Scientist: The target is the PadR N-terminal domain-containing transcription regulator from Thermoplasmatales.

Target sequence: MNSDPTRERILHGLITLYILKELVKRPMHGYELQKSMFETTGQALPQGSIYILLKTMKERGFVISESSVNEKGQQLTVYHITDAGKKFLCDHSQALQLARKIIDDLLSTVDIIENRN

Starting nanobody, numbered sequentially along the chain: EVQLQASGGGLVQAGGSLRLSCAASGRTFSIYAMAWFRQAPGKEREFVTAISWDGGTTSYTDSVKGRFTISRDNAKNTVYLEMNSLKPEDTAVYYCATLKDDDYDAWKYPEVYDYWGQGTQVTVSS

Backbone model:
Amino acid sequence: MNSDPTRERILHGLITLYILKELVKRPMHGYELQKSMFETTGQALPQGSIYILLKTMKERGFVISESSVNEKGQQLTVYHITDAGKKFLCDHSQALQLARKIIDDLLSTVDIIENRN
Amino acid sequence: EVQLQASGGGLVQAGGSLRLSCAASGRTFSIYAMAWFRQAPGKEREFVTAISWDGGTTSYTDSVKGRFTISRDNAKNTVYLEMNSLKPEDTAVYYCATLKDDDYDAWKYPEVYDYWGQGTQVTVSS
Repeated sequence: MNSDPTRERILHGLITLYILKELVKRPMHGYELQKSMFETTGQALPQGSIYILLKTMKERGFVISESSVNEKGQQLTVYHITDAGKKFLCDHSQALQLARKIIDDLLSTVDIIENRN
Repeated sequence: EVQLQASGGGLVQAGGSLRLSCAASGRTFSIYAMAWFRQAPGKEREFVTAISWDGGTTSYTDSVKGRFTISRDNAKNTVYLEMNSLKPEDTAVYYCATLKDDDYDAWKYPEVYDYWGQGTQVTVSS
């Protein structure tokens, strides 16, 4: 009930770009993307979050999926970035630079407020 | 849009059996994976089992393997859960849910499912 839709949209946008960046390197399973995210951020995301984003990214045409079978015979889904996904990632370079500056400024202000009591 | 109606719950003694049904409305049932989740009082909703759109792939949580069987009848737009050798720890509200995306790793996460039924109570007495 107390979730902030604006914060969720901002975080989902950044995670979407992160997923695309990983898929530029190679095709990956959802669990590999989840593991990569934890290794990079040090935080465990809610368990289904990456799959919700992957579903949305398929609907937007940024990724496609295909079935594969692992060594244990388990059926797994492999995700591939599309040309549209690569374009989306590249188009956000300037926006990401701007967002970083705004985030740094905001965090500086929060630090000042907390230290003044 | 899909509407799901779960039924077939009730009170049964340990060791007994129940068959749950989940009837779907809509012509698109045959493109959806279907799952059963359950929620005991005071606990989070947990994955029980799922079946692919064509019935060719199933998944079960470990605690129900060998006792529960999921099946589907696309002509009747219905998914079934046969529950045998029931235990008191199986007591819960059972919910059916549907998912258009067939990423099998995603099946266990309730937040990825598109539509949910209202649930049916299963109570297993000792």

Colleague: All structures and binding outcomes here are computed, not measured.

Scientist: What does D103E+Y104F do to the nanobody?

Colleague: It is predicted to bind worse, so the starting design remains the parent. In the nanobody's CDR3 loop, Asp103 lies against target Tyr51, Thr77 and Tyr79 and hydrogen-bonds to Tyr79, while Tyr104 touches target Gln75. Glutamate keeps the charge but reaches farther, which may spoil that fit, and phenylalanine lacks tyrosine's hydroxyl. The variant has no reliable placement on the target, so its contacts can't be read.

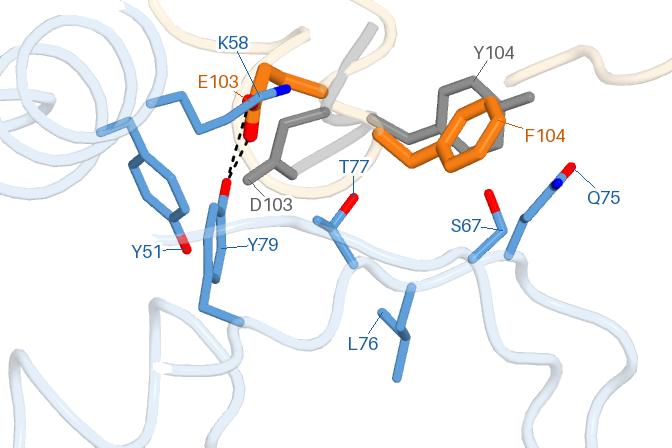
D103E+Y104F near target Tyr51, Gln75, Thr77 and Tyr79, with old side chains gray, new ones orange and target residues blue. Throughout, dashed lines are the polar contacts of just the one model drawn; the description keeps to bonds found in a majority of the models.

Scientist: And D101Q+D103G?

Colleague: That ranks lower than the parent. Asp101, also in CDR3, rests on target Lys55 and forms a salt bridge with Lys58, which neutral glutamine cannot do. Glycine removes the side chain at 103 and makes the loop more flexible. Either could matter, but the binding mode is too uncertain to tell.

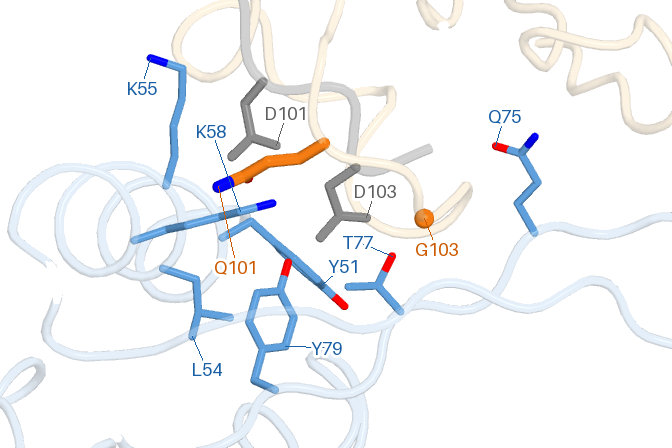
D101Q+D103G with target Tyr51, Lys55, Lys58 and Tyr79.

Scientist: How about Y104W+E111S+D114V?

Colleague: It scores below the parent. Tryptophan adds bulk where Tyr104 meets target Gln75, serine shortens the side chain touching target Ile52, and valine cannot keep Asp114's salt bridge to target Lys55. Losing that charge pair is a plausible cost, though no dependable structure emerges to support it.

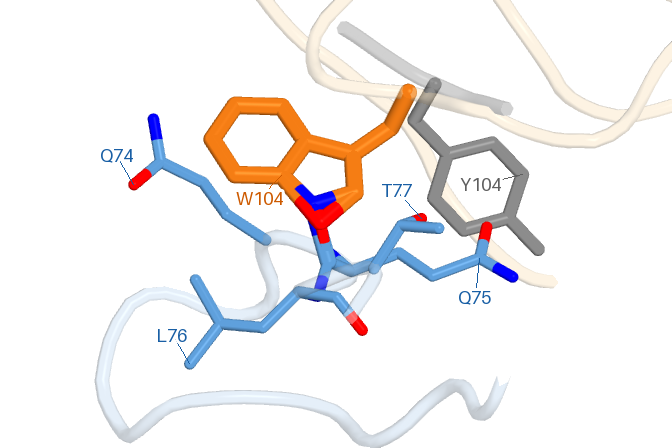
Y104W beside target Gln74, Gln75, Leu76 and Thr77.

Scientist: What happens with D101E+D103H?

Colleague: The pair is computed to be unfavorable. Glutamate could in principle still reach target Lys58, but histidine puts a largely neutral ring where a small acid meets target Tyr51 and Tyr79. How this variant would sit is unresolved.

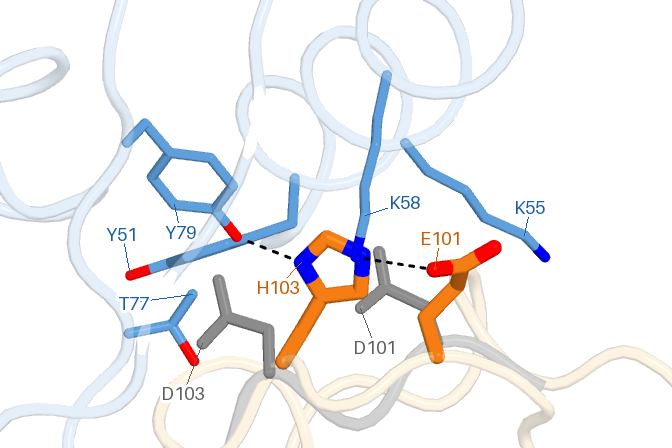
D101E+D103H with target Tyr51, Lys55, Lys58 and Tyr79.

Scientist: And D101Y+D114Y?

Colleague: This variant is predicted to destabilize the complex. The parent's aspartates pair with target Lys58 and Lys55, respectively. Tyrosine can lie along a lysine but offers no opposite charge, so I suspect the lost attraction, without a trustworthy model of the new contacts.

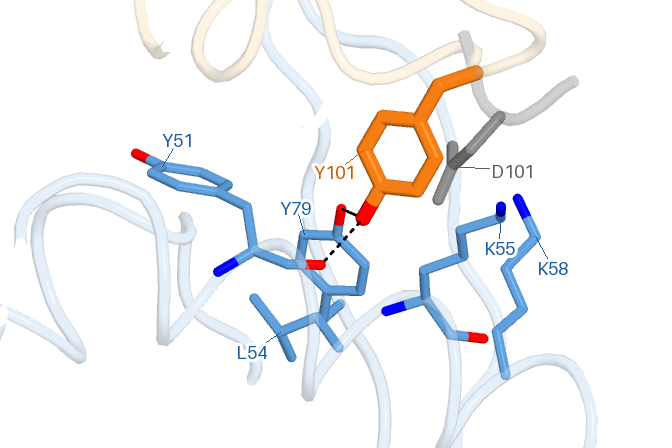
D101Y near target Tyr51, Lys55 and Lys58.

Scientist: What about L99T+E111W?

Colleague: It ranks far lower, and the starting design is still the parent. Leu99 in CDR3 leans on target Lys55, and Glu111 on target Ile52. Threonine offers less nonpolar surface, while tryptophan may be too large for its spot. Both are guesses, since the variant finds no clear position on the target.

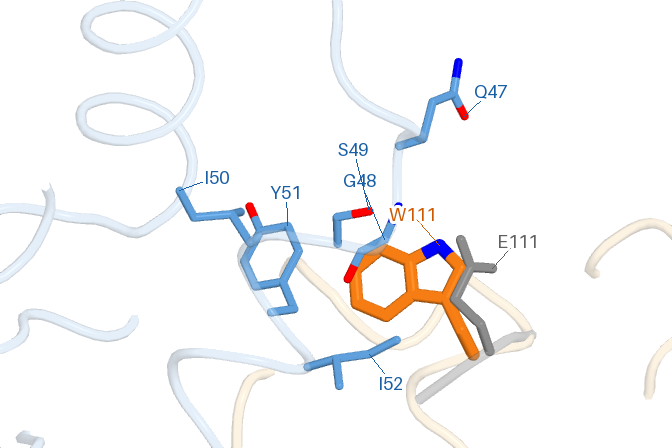
E111W overlaid on the parent's pose, near target Gln47, Gly48 and Ile52.

Scientist: How does K100D+W107F fare?

Colleague: It is predicted to bind far better and becomes the parent. Neither original CDR3 residue contacts the target consistently. Asp100 now forms a salt bridge with target Lys55, replacing a like charge with an opposite one, while Phe107 still makes no lasting contact.

Scientist: Does the rest of the interface move?

Colleague: Yes. In CDR2, Ser52 hydrogen-bonds to target Gln75, and Thr57 touches Gln74 and bonds to the Gln75 backbone. Meanwhile, the nanobody's Leu99 leaves Lys55, Asp101 leaves Lys58 and Asp103 leaves Tyr51. The new salt bridge is an appealing explanation for the gain, but Phe107 could contribute by reshaping the loop.

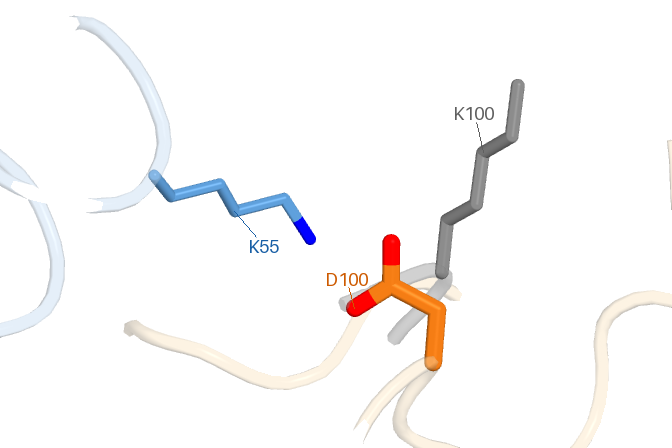
K100D beside target Lys55.

Scientist: On that parent, what does Y104L+E111S do?

Colleague: It scores far below it. Tyr104 now lies on target Gln74 and shares a backbone hydrogen bond with Gln75, and Glu111 still touches target Ile52. Leucine could keep the backbone bond, but the ring may help hold it in place, and serine has little reach. The variant's own arrangement remains uncertain.

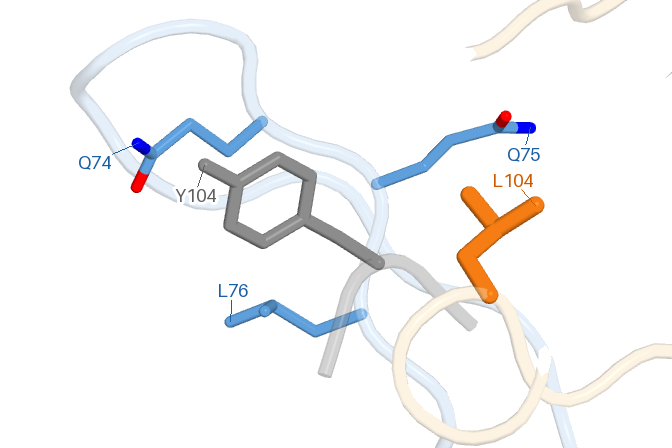
Y104L with target Gln74, Gln75 and Leu76.

Scientist: And D103G+E111F?

Colleague: That is predicted to bind much worse. Glycine removes the side chain now resting on target Leu76 and Thr77. Phenylalanine might seem a good partner for target Ile52, but the pair yields no convincing complex, and I can't apportion the loss.

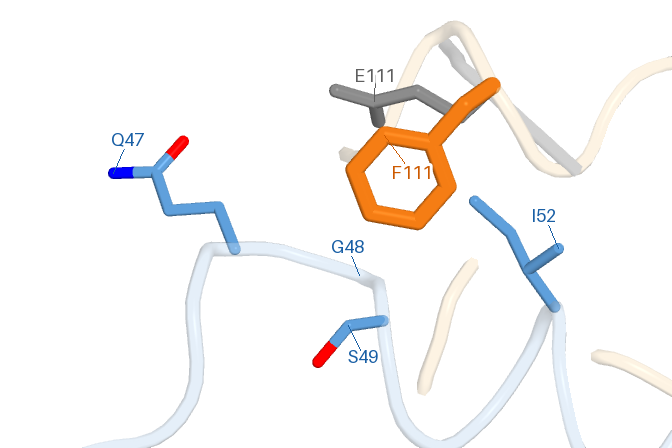
E111F overlaid on the parent's pose, with target Gln47, Gly48, Ser49 and Ile52.

Scientist: What comes of D101I+E111K?

Colleague: It ranks higher and is carried forward as the parent. Ile101 keeps contact with target Thr77 but gives up aspartate's hydrogen bond to it. Lys111 still touches target Ile52, extends over Gln47 and Gly48, and hydrogen-bonds to the Gln47 backbone. A long, flexible chain ending in a hydrogen-bond donor seems to suit that loop.

Elsewhere, the nanobody's Asp54 bonds to target Gln75, the Asp102 backbone bonds to Thr77, and Asp103 returns to Tyr51, while Asp105 leaves Leu76. Neither change can take the credit alone.

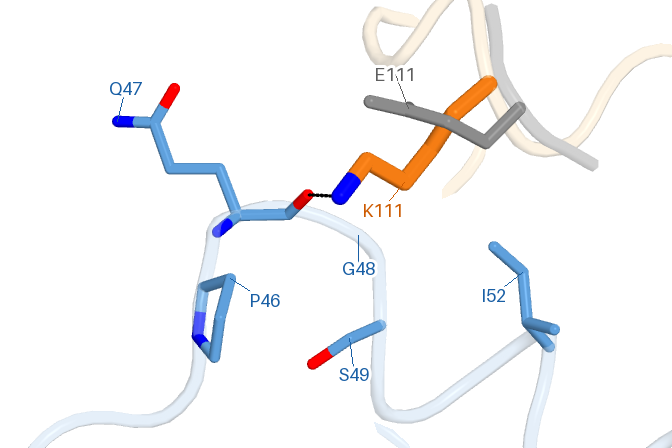
E111K with target Gln47, Gly48, Ser49 and Ile52.

Scientist: How about S52T+D54K+D114E?

Colleague: It is computed to be unfavorable, so the parent stays. In CDR2, Ser52 only grazes target Gln75 and Asp54 hydrogen-bonds to it, but neither replacement holds a contact. Glu114 loses the salt bridge to target Lys55 despite keeping its charge, which suggests that length matters there. The nanobody's Thr57 also lets go of Gln74 and Gln75. Ile101 gains contact with target Tyr51 and Lys55, and Asp102 trades Gln75 for a salt bridge to Lys58, apparently without making up the loss.

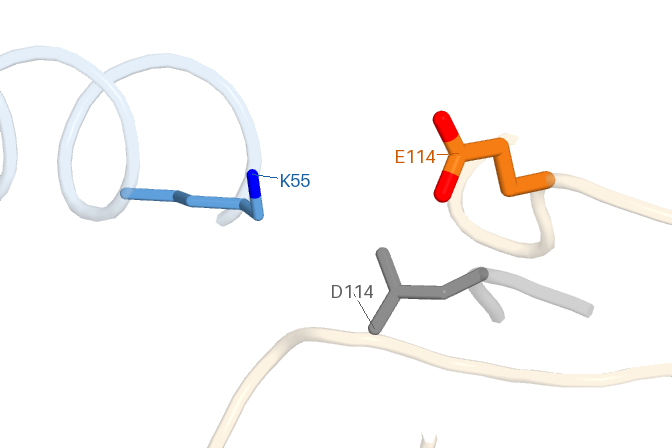
D114E beside target Lys55.

Scientist: And D103Q+Y104V?

Colleague: It ranks far below the parent. Asp103 fits against target Tyr51, Leu76 and Thr77 and hydrogen-bonds to the Thr77 backbone, while Tyr104 lies along Gln74 and Gln75. Glutamine is longer and uncharged, and valine is small and branched. Together they may loosen the loop's hold on this strand, though no reliable structure shows how.

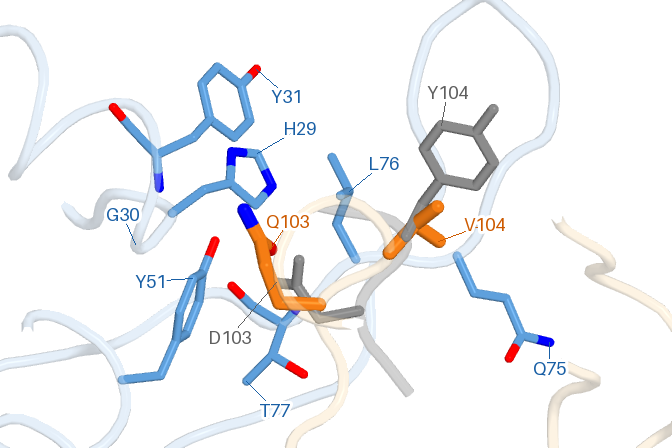
D103Q+Y104V overlaid on the parent's pose, with target Tyr51, Gln75, Leu76 and Thr77.

Scientist: What does S52T+W53K+D54K give?

Colleague: It is predicted to stabilize the complex and becomes the parent. Thr52 both rests on target Gln75 and hydrogen-bonds to it, as threonine's methyl and hydroxyl allow. Lys54 gives up aspartate's bond to Gln75, and position 53 stays free of lasting contacts. The nanobody's Thr57 gains a bond to Gln75 through its backbone, and Asp102 leaves Gln75 while pairing backbone to backbone with Thr77.

Scientist: Why does that differ from S52T+D54K+D114E?

Colleague: Both come from the same parent, but this one keeps Asp114 and adds Lys53. Preserving the Lys55 salt bridge may be the difference, or Lys53 may help indirectly. The comparison doesn't separate them.

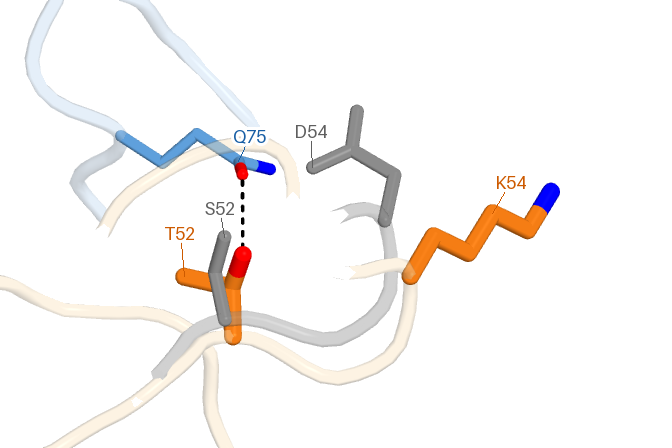
S52T+D54K beside target Gln75.

Scientist: What about I101L+D103E+Y109R?

Colleague: It is predicted to bind far worse. Leu101 settles against target Tyr51 and Thr77, which Ile101 only brushes. Glu103 keeps the bond to the Thr77 backbone but no longer rests against that residue. Arg109 stays on target Gln47 and Gly48 and adds a hydrogen bond to Gln47, yet loses Tyr109's contact with target Tyr51. In CDR2, Thr52 and Thr57 each lose a hydrogen bond to Gln75, and Thr57 leaves Gln74, although CDR3's Asp102 regains Gln75. The lost aromatic contact and looser CDR2 plausibly outweigh the gains.

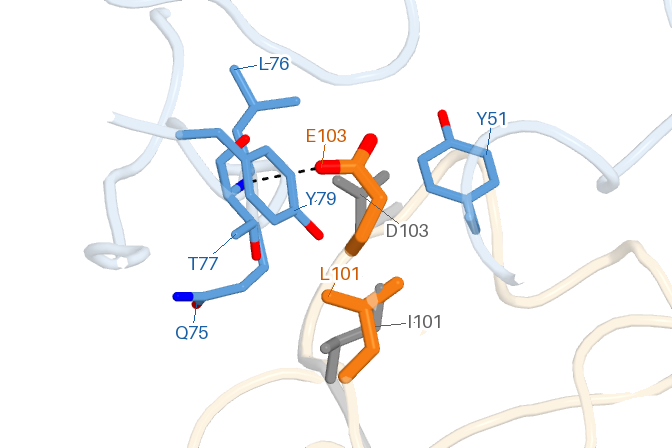
D103E+I101L with target Tyr51, Leu76, Thr77 and Tyr79.

Scientist: And T52S+D103L?

Colleague: That scores far below the parent. Serine drops the threonine methyl beside target Gln75. Leucine resembles aspartate in shape, but its side chain cannot hydrogen-bond to the target's Thr77 backbone. That may be the larger cost, though the variant's placement is too doubtful to confirm it.

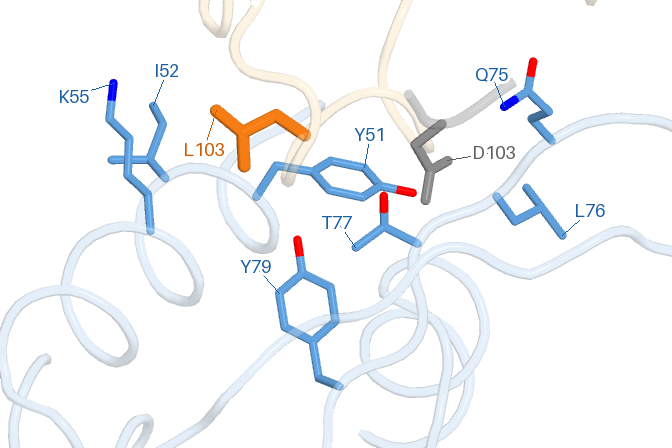
D103L overlaid on the parent's pose, with target Tyr51, Leu76 and Thr77.

Scientist: Which design comes out best overall?

Colleague: The one carrying S52T+W53K+D54K+K100D+D101I+W107F+E111K. It is predicted to bind far better than the start, and its modelled interface is well defined.

Its sequence is: EVQLQASGGGLVQAGGSLRLSCAASGRTFSIYAMAWFRQAPGKEREFVTAITKKGGTTSYTDSVKGRFTISRDNAKNTVYLEMNSLKPEDTAVYYCATLDIDDYDAFKYPKVYDYWGQGTQVTVSS

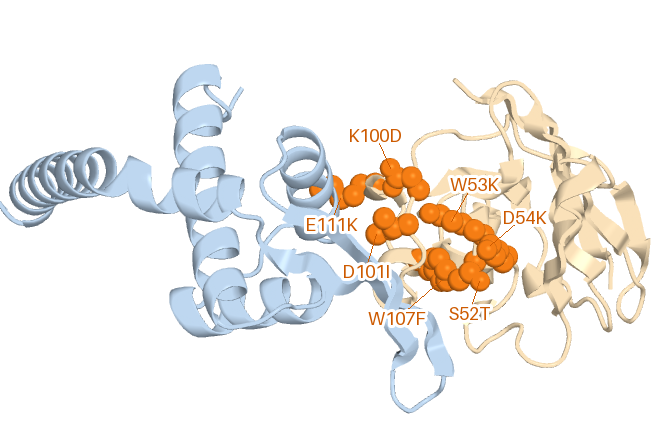
The final complex, with the target pale blue, the nanobody pale orange and side chains that differ from the start as orange spheres.

Scientist: So what does this target want from a binder?

Colleague: The predictions favor short acids at nanobody positions 100 and 114, both paired with target Lys55. Along the target strand from Gln74 to Thr77, they favor hydrogen bonds, many involving backbone, from Thr52, Thr57, Asp102, Asp103 and Tyr104. Target Tyr51 is surrounded by the nanobody's Asp103, Asp105, Ala106, Tyr109 and Val112, with Asp105 hydrogen-bonding to it. At 111 they favor lysine, which in the final design covers target Gln47, Gly48 and Ile52 and bonds to Ser49.

They weigh against replacing Asp103, Tyr104, Tyr109 or Asp114, even with similar residues, and against serine or large aromatics at 111. Every variant combines changes, so these are patterns rather than isolated effects. Overall, the predictions favor keeping CDR2 and CDR3 against the target strand while matching Lys55 with negative charge.